An antibody Fv against a pacifastin domain

The surface this antibody covers is a patch of short strands and loops, where small hydrophobic and polar side chains lie between exposed aspartates. It belongs to a pacifastin domain-containing protein from Lobosporangium transversale. Every structure and outcome I describe is computed rather than measured.

Here is the target: MKPCVVLCTMLVASLAAAYPDYSYKRCIKAYGTSSFACDDLCNTCACAPDGLVSTDQACPPYDFKKCKKVKGIGAWPCNAGNNMCRCAPRGVKILVL

And here is the starting design: VH: EVQLVQSGAEVKKPGESLRISCKGSGYYFALAPISWVRQMPGKGLEWMGRILPYNSDTNYSPSFQGHVTLSADKSISTAYLQWSSLKASDTAIYYCARRIKVNKKLQESWGQGTLVTVSS VL: DIQMTQSPSSLSASVGDRVTITCRASQSVGNRFNWYQQKPGKAPKLLIYAATKLQSGVPSRFSGRLSGTDFTLTISSLQPEDFATYYCQQDYSDVDTFGQGTKVEIK

Backbone model:
Amino acid sequence: MKPCVVLCTMLVASLAAAYPDYSYKRCIKAYGTSSFACDDLCNTCACAPDGLVSTDQACPPYDFKKCKKVKGIGAWPCNAGNNMCRCAPRGVKILVL
Amino acid sequence: EVQLVQSGAEVKKPGESLRISCKGSGYYFALAPISWVRQMPGKGLEWMGRILPYNSDTNYSPSFQGHVTLSADKSISTAYLQWSSLKASDTAIYYCARRIKVNKKLQESWGQGTLVTVSS
Amino acid sequence: DIQMTQSPSSLSASVGDRVTITCRASQSVGNRFNWYQQKPGKAPKLLIYAATKLQSGVPSRFSGRLSGTDFTLTISSLQPEDFATYYCQQDYSDVDTFGQGTKVEIK
């Protein structure tokens, strides 16, 4: 019972801790102070002190060729600099260690 | 919250030129697309166009293409709506609006409106 | 252009009534669809975005629904401050379009 309670508590805390908050410093480290293509490949993003700012355009369905054209074929920072991502045939893949 | 402040009311004659302004504030004005909306007396809302101040990328409604010009000066956080030759049918209230997301939450602000009266 | 056909053009209602306004898009816009409220002499105010999402500060008596190209705005119990004109709008295409508006008047 105690190991289950600790595990459940750690799981809840782990879910909260694994849901990364916005960090301006981390965002700037990943992208710099200029605008960049958002993770959705069609909107424009920028790091701001109070959050990740973006345009709100409708995006077409995911297109693997467009993803590679916009982000390249290698790994690229995503989720405001909290993750690394790669274009894949069926969508953007998060590279988790 | 950031507000949009528009220039004051205008009274003009047909054939005259006019430029009205929409001044925003805030760190990220250049990334916030600015839309312009017309409302003729007693009528509904008409979307005129949108400009992204960062690169001056614009989209116009076909109804206004060629009749108006959208521009922006990001150094002073200001968007402009301009006519080279006004018509009496341009008599209306003109609104600017800004829509952005901050941390995936939508923020939208509207200017107070600018009344333009075009009469002989 | 995507045409937005809004109905009714006007309606009369009493405080406490349930009010439903409909809007039809001439082609699919997904959930790129908004509802606005406008009171006389004021700028429009965003009520609902992404077809169903309440904007911050909007009372929960407002709700949005979509089915295909048909969209509805519902006010579950009309309040005195809700007497206004309501507009639908699509923002799916590069050219936004508004519906013609629905004036909600006191009975």
């Amino acid at each position: 019972m105690k190991p289950c309670v600790v595990l459940c508590t750690m799981l809840v805390a782990s879910l909260a801790a694994a849901y990364p908050d916005y960090s301006y410093k981390r965002c700037i480290k990943a992208y710099g102070t200029s605008s960049f293509a958002c993770d959705d490949l069609c909107n424009t993003c920028a790091c701001a002190p109070d959050g990740l700012v973006s345009t709100d355009q409708a995006c077409p369905p995911y297109d693997f060729k467009k993803c590679k054209k916009v982000k390249g074929i290698g790994a690229w920072p995503c989720n405001a600099g909290n993750n690394m991502c790669r274009c894949a045939p069926r969508g953007v893949k998060i590279l988790v260690l | 919250e950031v507000q949009l402040v528009q220039s004051g009311a205008e009274v003009k004659k047909p054939g005259e030129s006019l430029r009205i302004s929409c001044k925003g504030s805030g760190y990220y004005f250049a990334l916030a697309p600015i839309s312009w909306v017309r409302q003729m007396p007693g009528k509904g809302l008409e979307w005129m166009g949108r400009i992204l101040p960062y690169n001056s990328d614009t989209n116009y409604s076909p109804s206004f293409q060629g009749h108006v010009t959208l521009s922006a000066d990001k150094s002073i956080s200001t968007a402009y709506l301009q006519w080279s030759s006004l018509k009496a049918s341009d008599t209306a209230i003109y609104y600017c609006a800004r829509r952005i997301k901050v941390n995936k939450k939508l923020q939208e602000s509207w200017g107070q409106g600018t009344l333009v009266t075009v009469s002989s | 252009d995507i045409q937005m056909t809004q109905s009714p053009s006007s309606l009369s209602a009493s405080v406490g009534d349930r009010v439903t306004i409909t809007c039809r898009a001439s082609q699919s816009v997904g959930n790129r669809f908004n509802w606005y409220q406008q009171k006389p002499g004021k700028a429009p105010k965003l009520l609902i975005y992404a077809a169903t999402k309440l904007q911050s500060g909007v009372p929960s008596r407002f709700s949005g629904r979509l089915s295909g190209t048909d969209f509805t705005l519902t006010i579950s119990s009309l309040q005195p401050e809700d007497f206004a004109t309501y507009y639908c709008q699509q923002d799916y295409s590069d050219v936004d379009t508004f519906g013609q508006g629905t004036k909600v008047e006191i009975k």

Numbering runs sequentially along each chain, not by an antibody scheme. Binder residues carry VH or VL, and all others are the target's.

At the start, VH Tyr27 and VH Tyr28 cover the region around Ala48. VH Lys101 and VH Asn103 make backbone hydrogen bonds with Ser54 and Leu52, while VH Lys101 and VL Arg32 form salt bridges with Asp56. This is our working design, and each mutant is built on whichever design holds that place.

With VH L31Y in place, in CDR-H1, predicted binding stays level. The leucine only grazes Thr44, Cys45, Ala46 and Thr55. Tyrosine rests on Ser35 and Ala46 and hydrogen-bonds to the Thr33 backbone, but that reach brings no evident gain, so leucine stays.

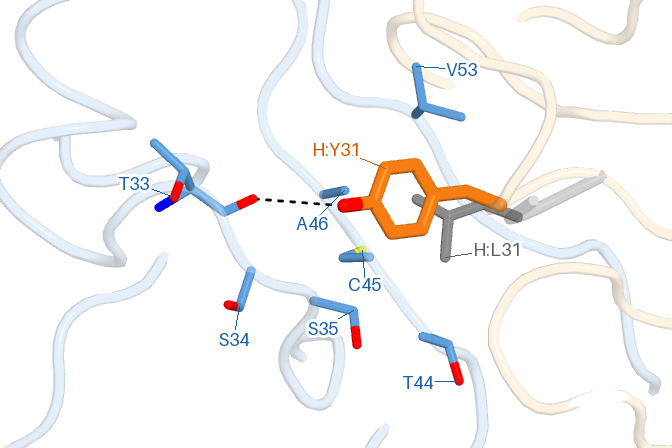
VH L31Y near Thr33, Ser35 and Ala46, with the old side chain gray, the new one orange and the target blue. Dashes in these pictures mark polar contacts in a single prediction; some don't hold up in repeat predictions, and the text doesn't count them.

VH L31I comes out as a predicted improvement on the working design. Isoleucine turns those glancing contacts into packing on Thr44, Cys45 and Val53, and VH Val102 gains contact with Asp50. Branching nearer the backbone may give a closer fit here. We carry this swap forward.

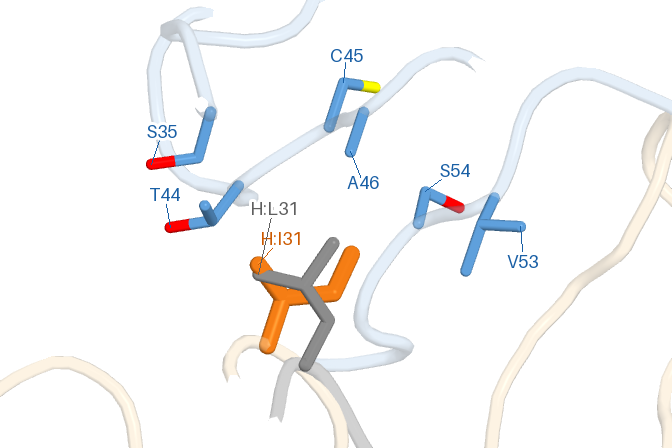
VH L31I beside Thr44, Cys45 and Val53.

If I had to sum up the prediction for VH Y28K in a word, it'd be neutral. This CDR-H1 tyrosine lies on Ala48 and Val53. Lysine keeps Val53 and trades Ala48 for a salt bridge with Asp50, while VH Arg99 loses a bridge to Asp56. Gains and losses may cancel, and we keep tyrosine.

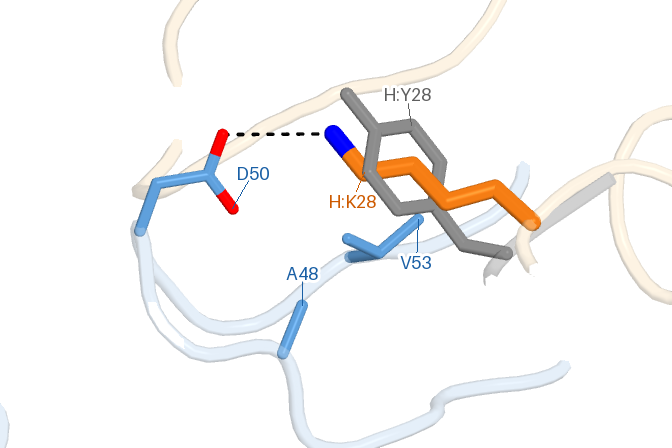
VH Y28K with Ala48, Asp50 and Val53.

With VL R32K, in CDR-L1, predicted binding falls. Lysine retains the salt bridge and backbone hydrogen bond to Asp56 and the contact with Ala58, but no longer packs against Asp56 itself. VH Ile31 picks up Ser54. The contacts differ little, though arginine's broad, flat tip may matter beyond its charge. Arginine stays.

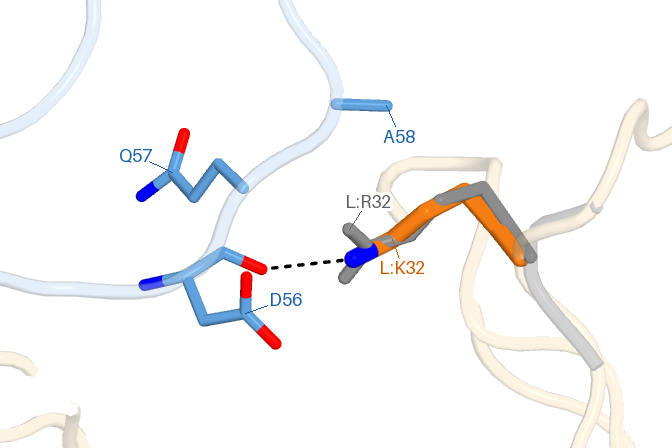
VL R32K beside Asp56 and Ala58.

VH V102K, in CDR-H3, is a predicted step back. Valine sits on Asp50 and Gly51. Lysine keeps both, adds Val53 and forms a salt bridge with Asp50, yet VH Ile100 loses its contact with Val53. I suspect the longer side chain disturbs the loop's fit, and we keep valine.

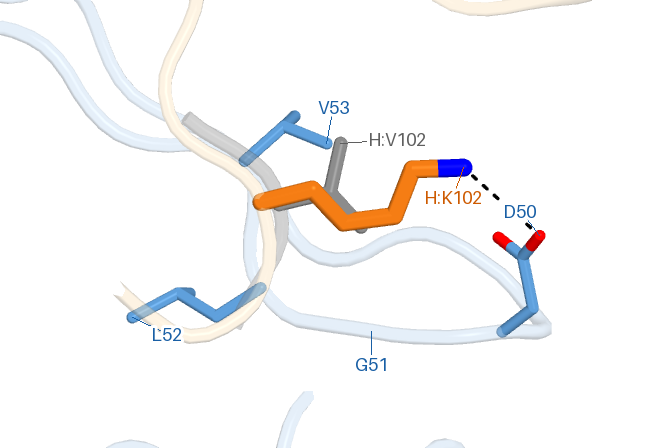
VH V102K against Asp50, Gly51 and Val53.

For VH P33M, in CDR-H1, the computed verdict is better. Proline touches only Thr55, whereas methionine extends along Thr55, Asp56 and Gln57. That wider coverage by a flexible side chain seems to outweigh the loss of the salt bridge from VH Arg99. Methionine joins the working design.

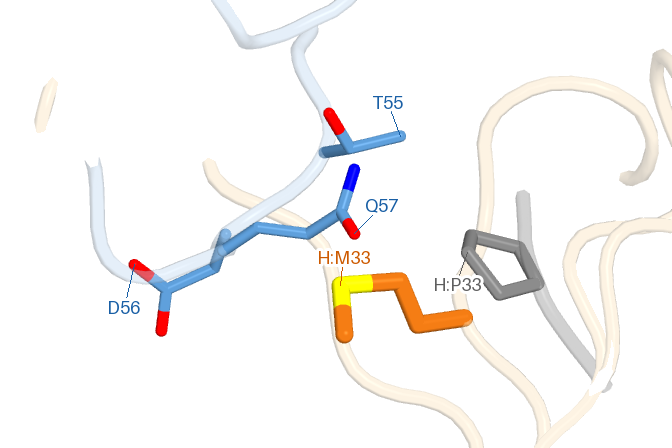
VH P33M along Thr55, Asp56 and Gln57.

With VH R50Y, VH V102W and VL R32F together, predicted binding falls sharply. Beforehand, VH Arg50 in CDR-H2 brushes Gln57, VH Val102 lies on Asp50, Gly51 and Val53, and VL Arg32 holds Asp56. The mutant has no reliable pose to inspect. Added bulk and a lost salt bridge are plausible causes, but I can't separate them. We keep none of these swaps.

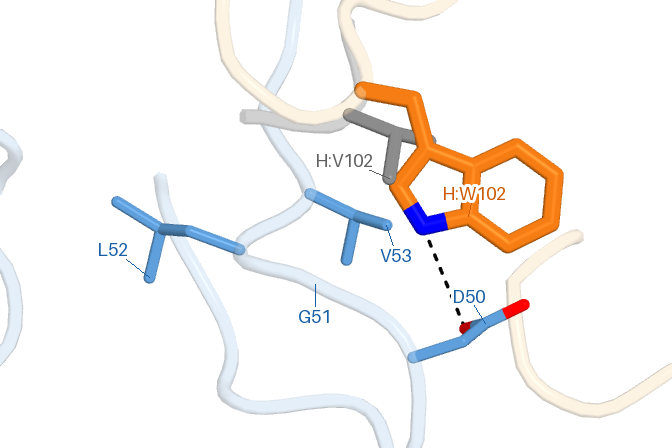
VH V102W near Asp50, Gly51 and Val53.

The mutant combining VH Y27F, VH R99E and VH L106F is a large predicted regression. VH position 27 loses Ala48, and in CDR-H3, position 99 loses Asp56, although the phenylalanine at 106 touches it as leucine did. VH Met33 also leaves Asp56. A glutamate near that aspartate could be repelled, but this mutant doesn't isolate it. The working design stands.

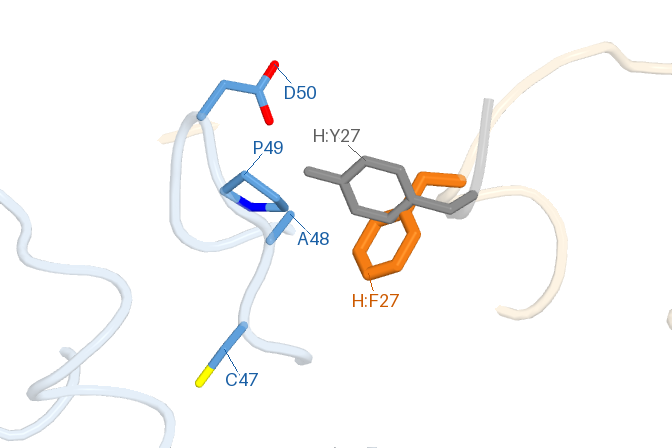
VH Y27F near Ala48 and Pro49.

In a word, VH I31R is predicted to be neutral. Arginine gives up Thr44, Cys45 and Val53 for packing on Ala46 and hydrogen bonds to Ser35 and the Thr33 backbone. VH Tyr54 gains a bond to the Ser35 backbone and VH Arg99 regains its salt bridge, while VH Met33 loses Asp56. Polar contacts apparently can substitute for packing here, but isoleucine stays.

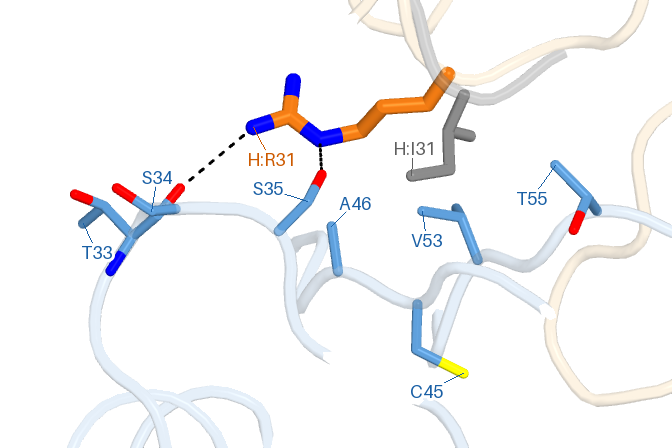
VH I31R with Thr33, Ser35 and Ala46.

With VH I31N, VH Y54W and VL D91R in place, predicted binding holds steady. Asparagine keeps only Val53. In CDR-H2, tryptophan exchanges a hydrogen bond to Ser35 for packing on Thr44. In CDR-L3, arginine replaces a like charge near Asp56 with a salt bridge. VH Arg99 bridges to Asp56 too, and VH Tyr28 packs on Asp50. Better charge pairing may offset lost contacts, but nothing is carried forward.

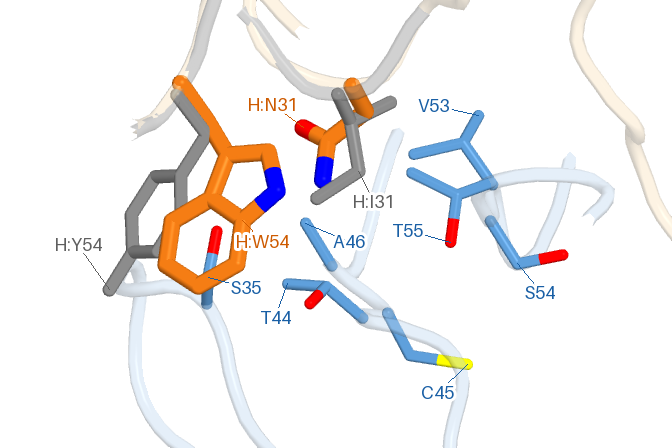
VH I31N and VH Y54W near Ser35, Thr44 and Val53.

Together, VH Y28F, VH M33H and VH K104I are predicted to trail the working design. Phenylalanine spreads onto Ala46 and Cys47 but lacks the hydroxyl that bonds to Asp50. Histidine keeps Thr55 and Gln57 and misses Asp56. VH position 104, in CDR-H3, has no lasting contact either way. Either loss could matter, and we set the mutant aside.

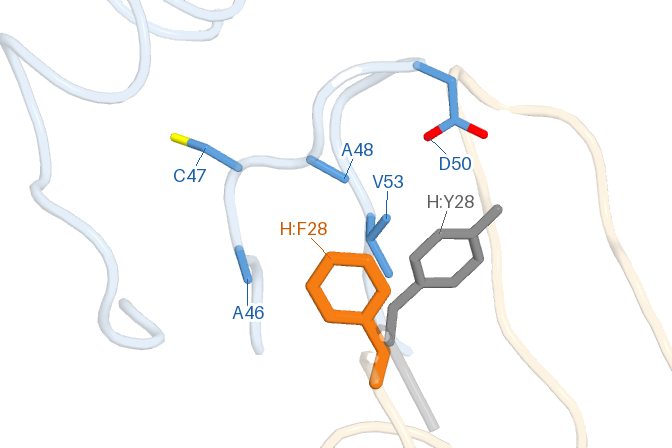
VH Y28F among Ala46, Cys47, Ala48, Asp50 and Val53.

My summary of the prediction for VH Y27F, VL R32L and VL Y92R is much worse. The original residues respectively pack on Ala48, hold Asp56 and, from CDR-L3, skim Ala58. No trustworthy pose emerges for the mutant. Leucine cannot form the arginine's salt bridge, which makes it a suspect, though only one of three. We move on unchanged.

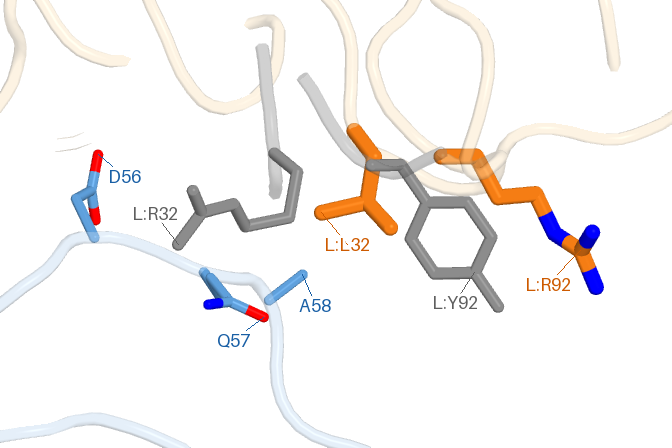
VL R32L and VL Y92R near Asp56, Gln57 and Ala58.

With VH Y28L, predicted binding is about the same. Leucine keeps Val53 but loses Ala48 and the hydrogen bond to Asp50, while VH Arg99 recovers its salt bridge. As with lysine, the ring and hydroxyl appear dispensable. Tyrosine nevertheless remains.

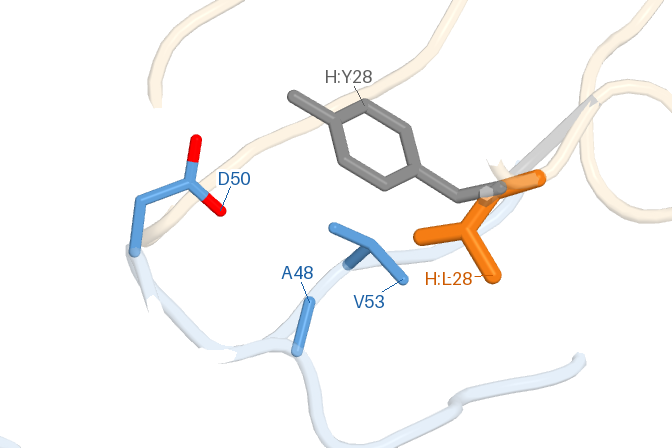
VH Y28L with Ala48, Asp50 and Val53.

VH Y27F alone brings no predicted change from the working design. The ring's contact shifts from Ala48 to Pro49, both nonpolar partners. This suggests that the two large drops involving this swap depend on its companions. We keep tyrosine.

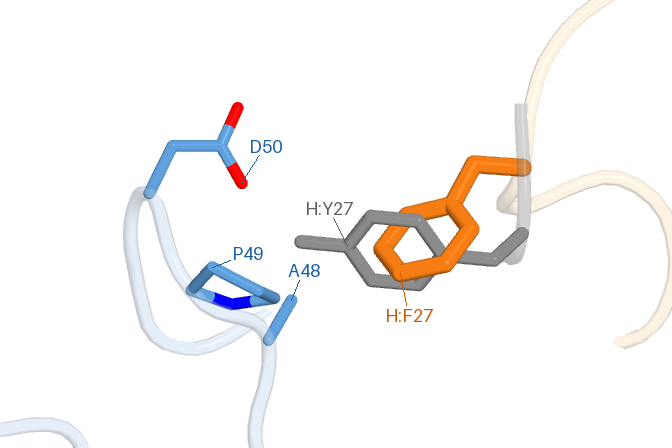
VH Y27F beside Ala48 and Pro49.

For VH I31L, VH D57K and VH K105R together, the predicted verdict is better. The restored leucine now packs on Ala46 and Thr55 as well as Thr44, Cys45 and Val53, and VH Tyr28 packs on Asp50. In CDR-H2, lysine just reaches Gln57, where aspartate had no stable contact. VH position 105, in CDR-H3, makes no stable contact before or after. Leucine may sit differently now that VH Met33 is present, or the added positive charge may suit this acidic patch. No swap can claim the credit alone, and we keep all three.

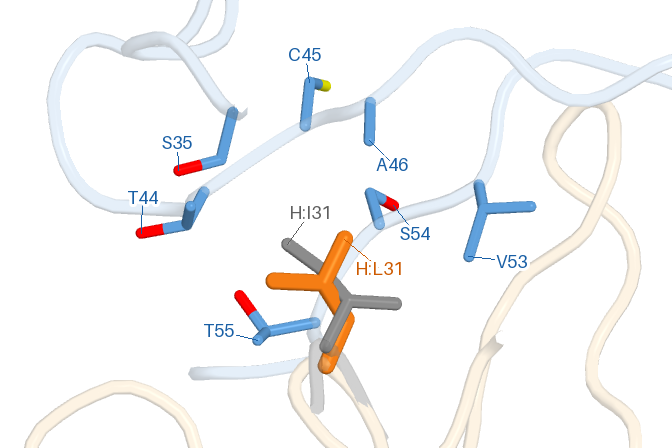
VH I31L among Thr44, Cys45, Ala46, Val53 and Thr55.

That mutant is the best overall, predicted to bind far better than the start, with a confidently modelled interface. Its net changes are VH P33M, VH D57K and VH K105R.

Here is the final design: VH: EVQLVQSGAEVKKPGESLRISCKGSGYYFALAMISWVRQMPGKGLEWMGRILPYNSKTNYSPSFQGHVTLSADKSISTAYLQWSSLKASDTAIYYCARRIKVNKRLQESWGQGTLVTVSS VL: DIQMTQSPSSLSASVGDRVTITCRASQSVGNRFNWYQQKPGKAPKLLIYAATKLQSGVPSRFSGRLSGTDFTLTISSLQPEDFATYYCQQDYSDVDTFGQGTKVEIK

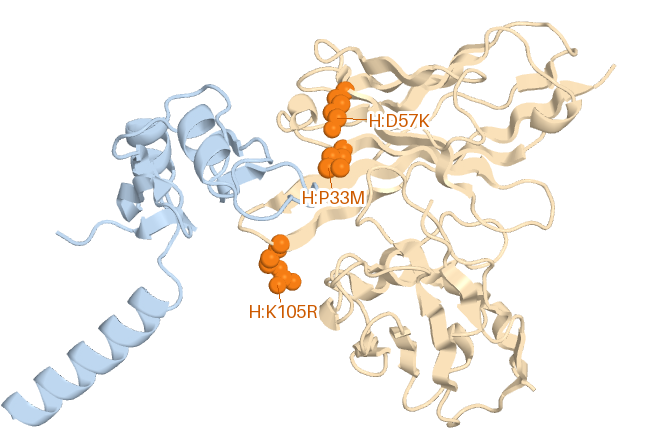
The whole final complex, with the target pale blue, the binder pale orange and the side chains that differ from the start as orange spheres.

So what does this target want? The predictions favor a CDR-H3 that pairs with the backbone of Leu52 and Ser54, through VH Asn103 and VH Lys101, with a compact valine at VH 102. Around Asp56 they favor a positive setting, supplied by VH Lys101, VH Arg99 and VL Arg32, where even lysine falls short of arginine.

In CDR-H1, they favor methionine at VH 33, lying along Thr55 to Gln57, and leucine or isoleucine at VH 31, over Thr44, Cys45 and Val53, although arginine matches isoleucine there. VH 27 accepts either tyrosine or phenylalanine, and VH 28 tolerates several side chains that reach Val53.

They argue against enlarging VH 102 and against removing positive charge near Asp56, though that last warning rests on combined swaps. And don't count on a new salt bridge alone: neither lysine that reaches Asp50 improves predicted binding.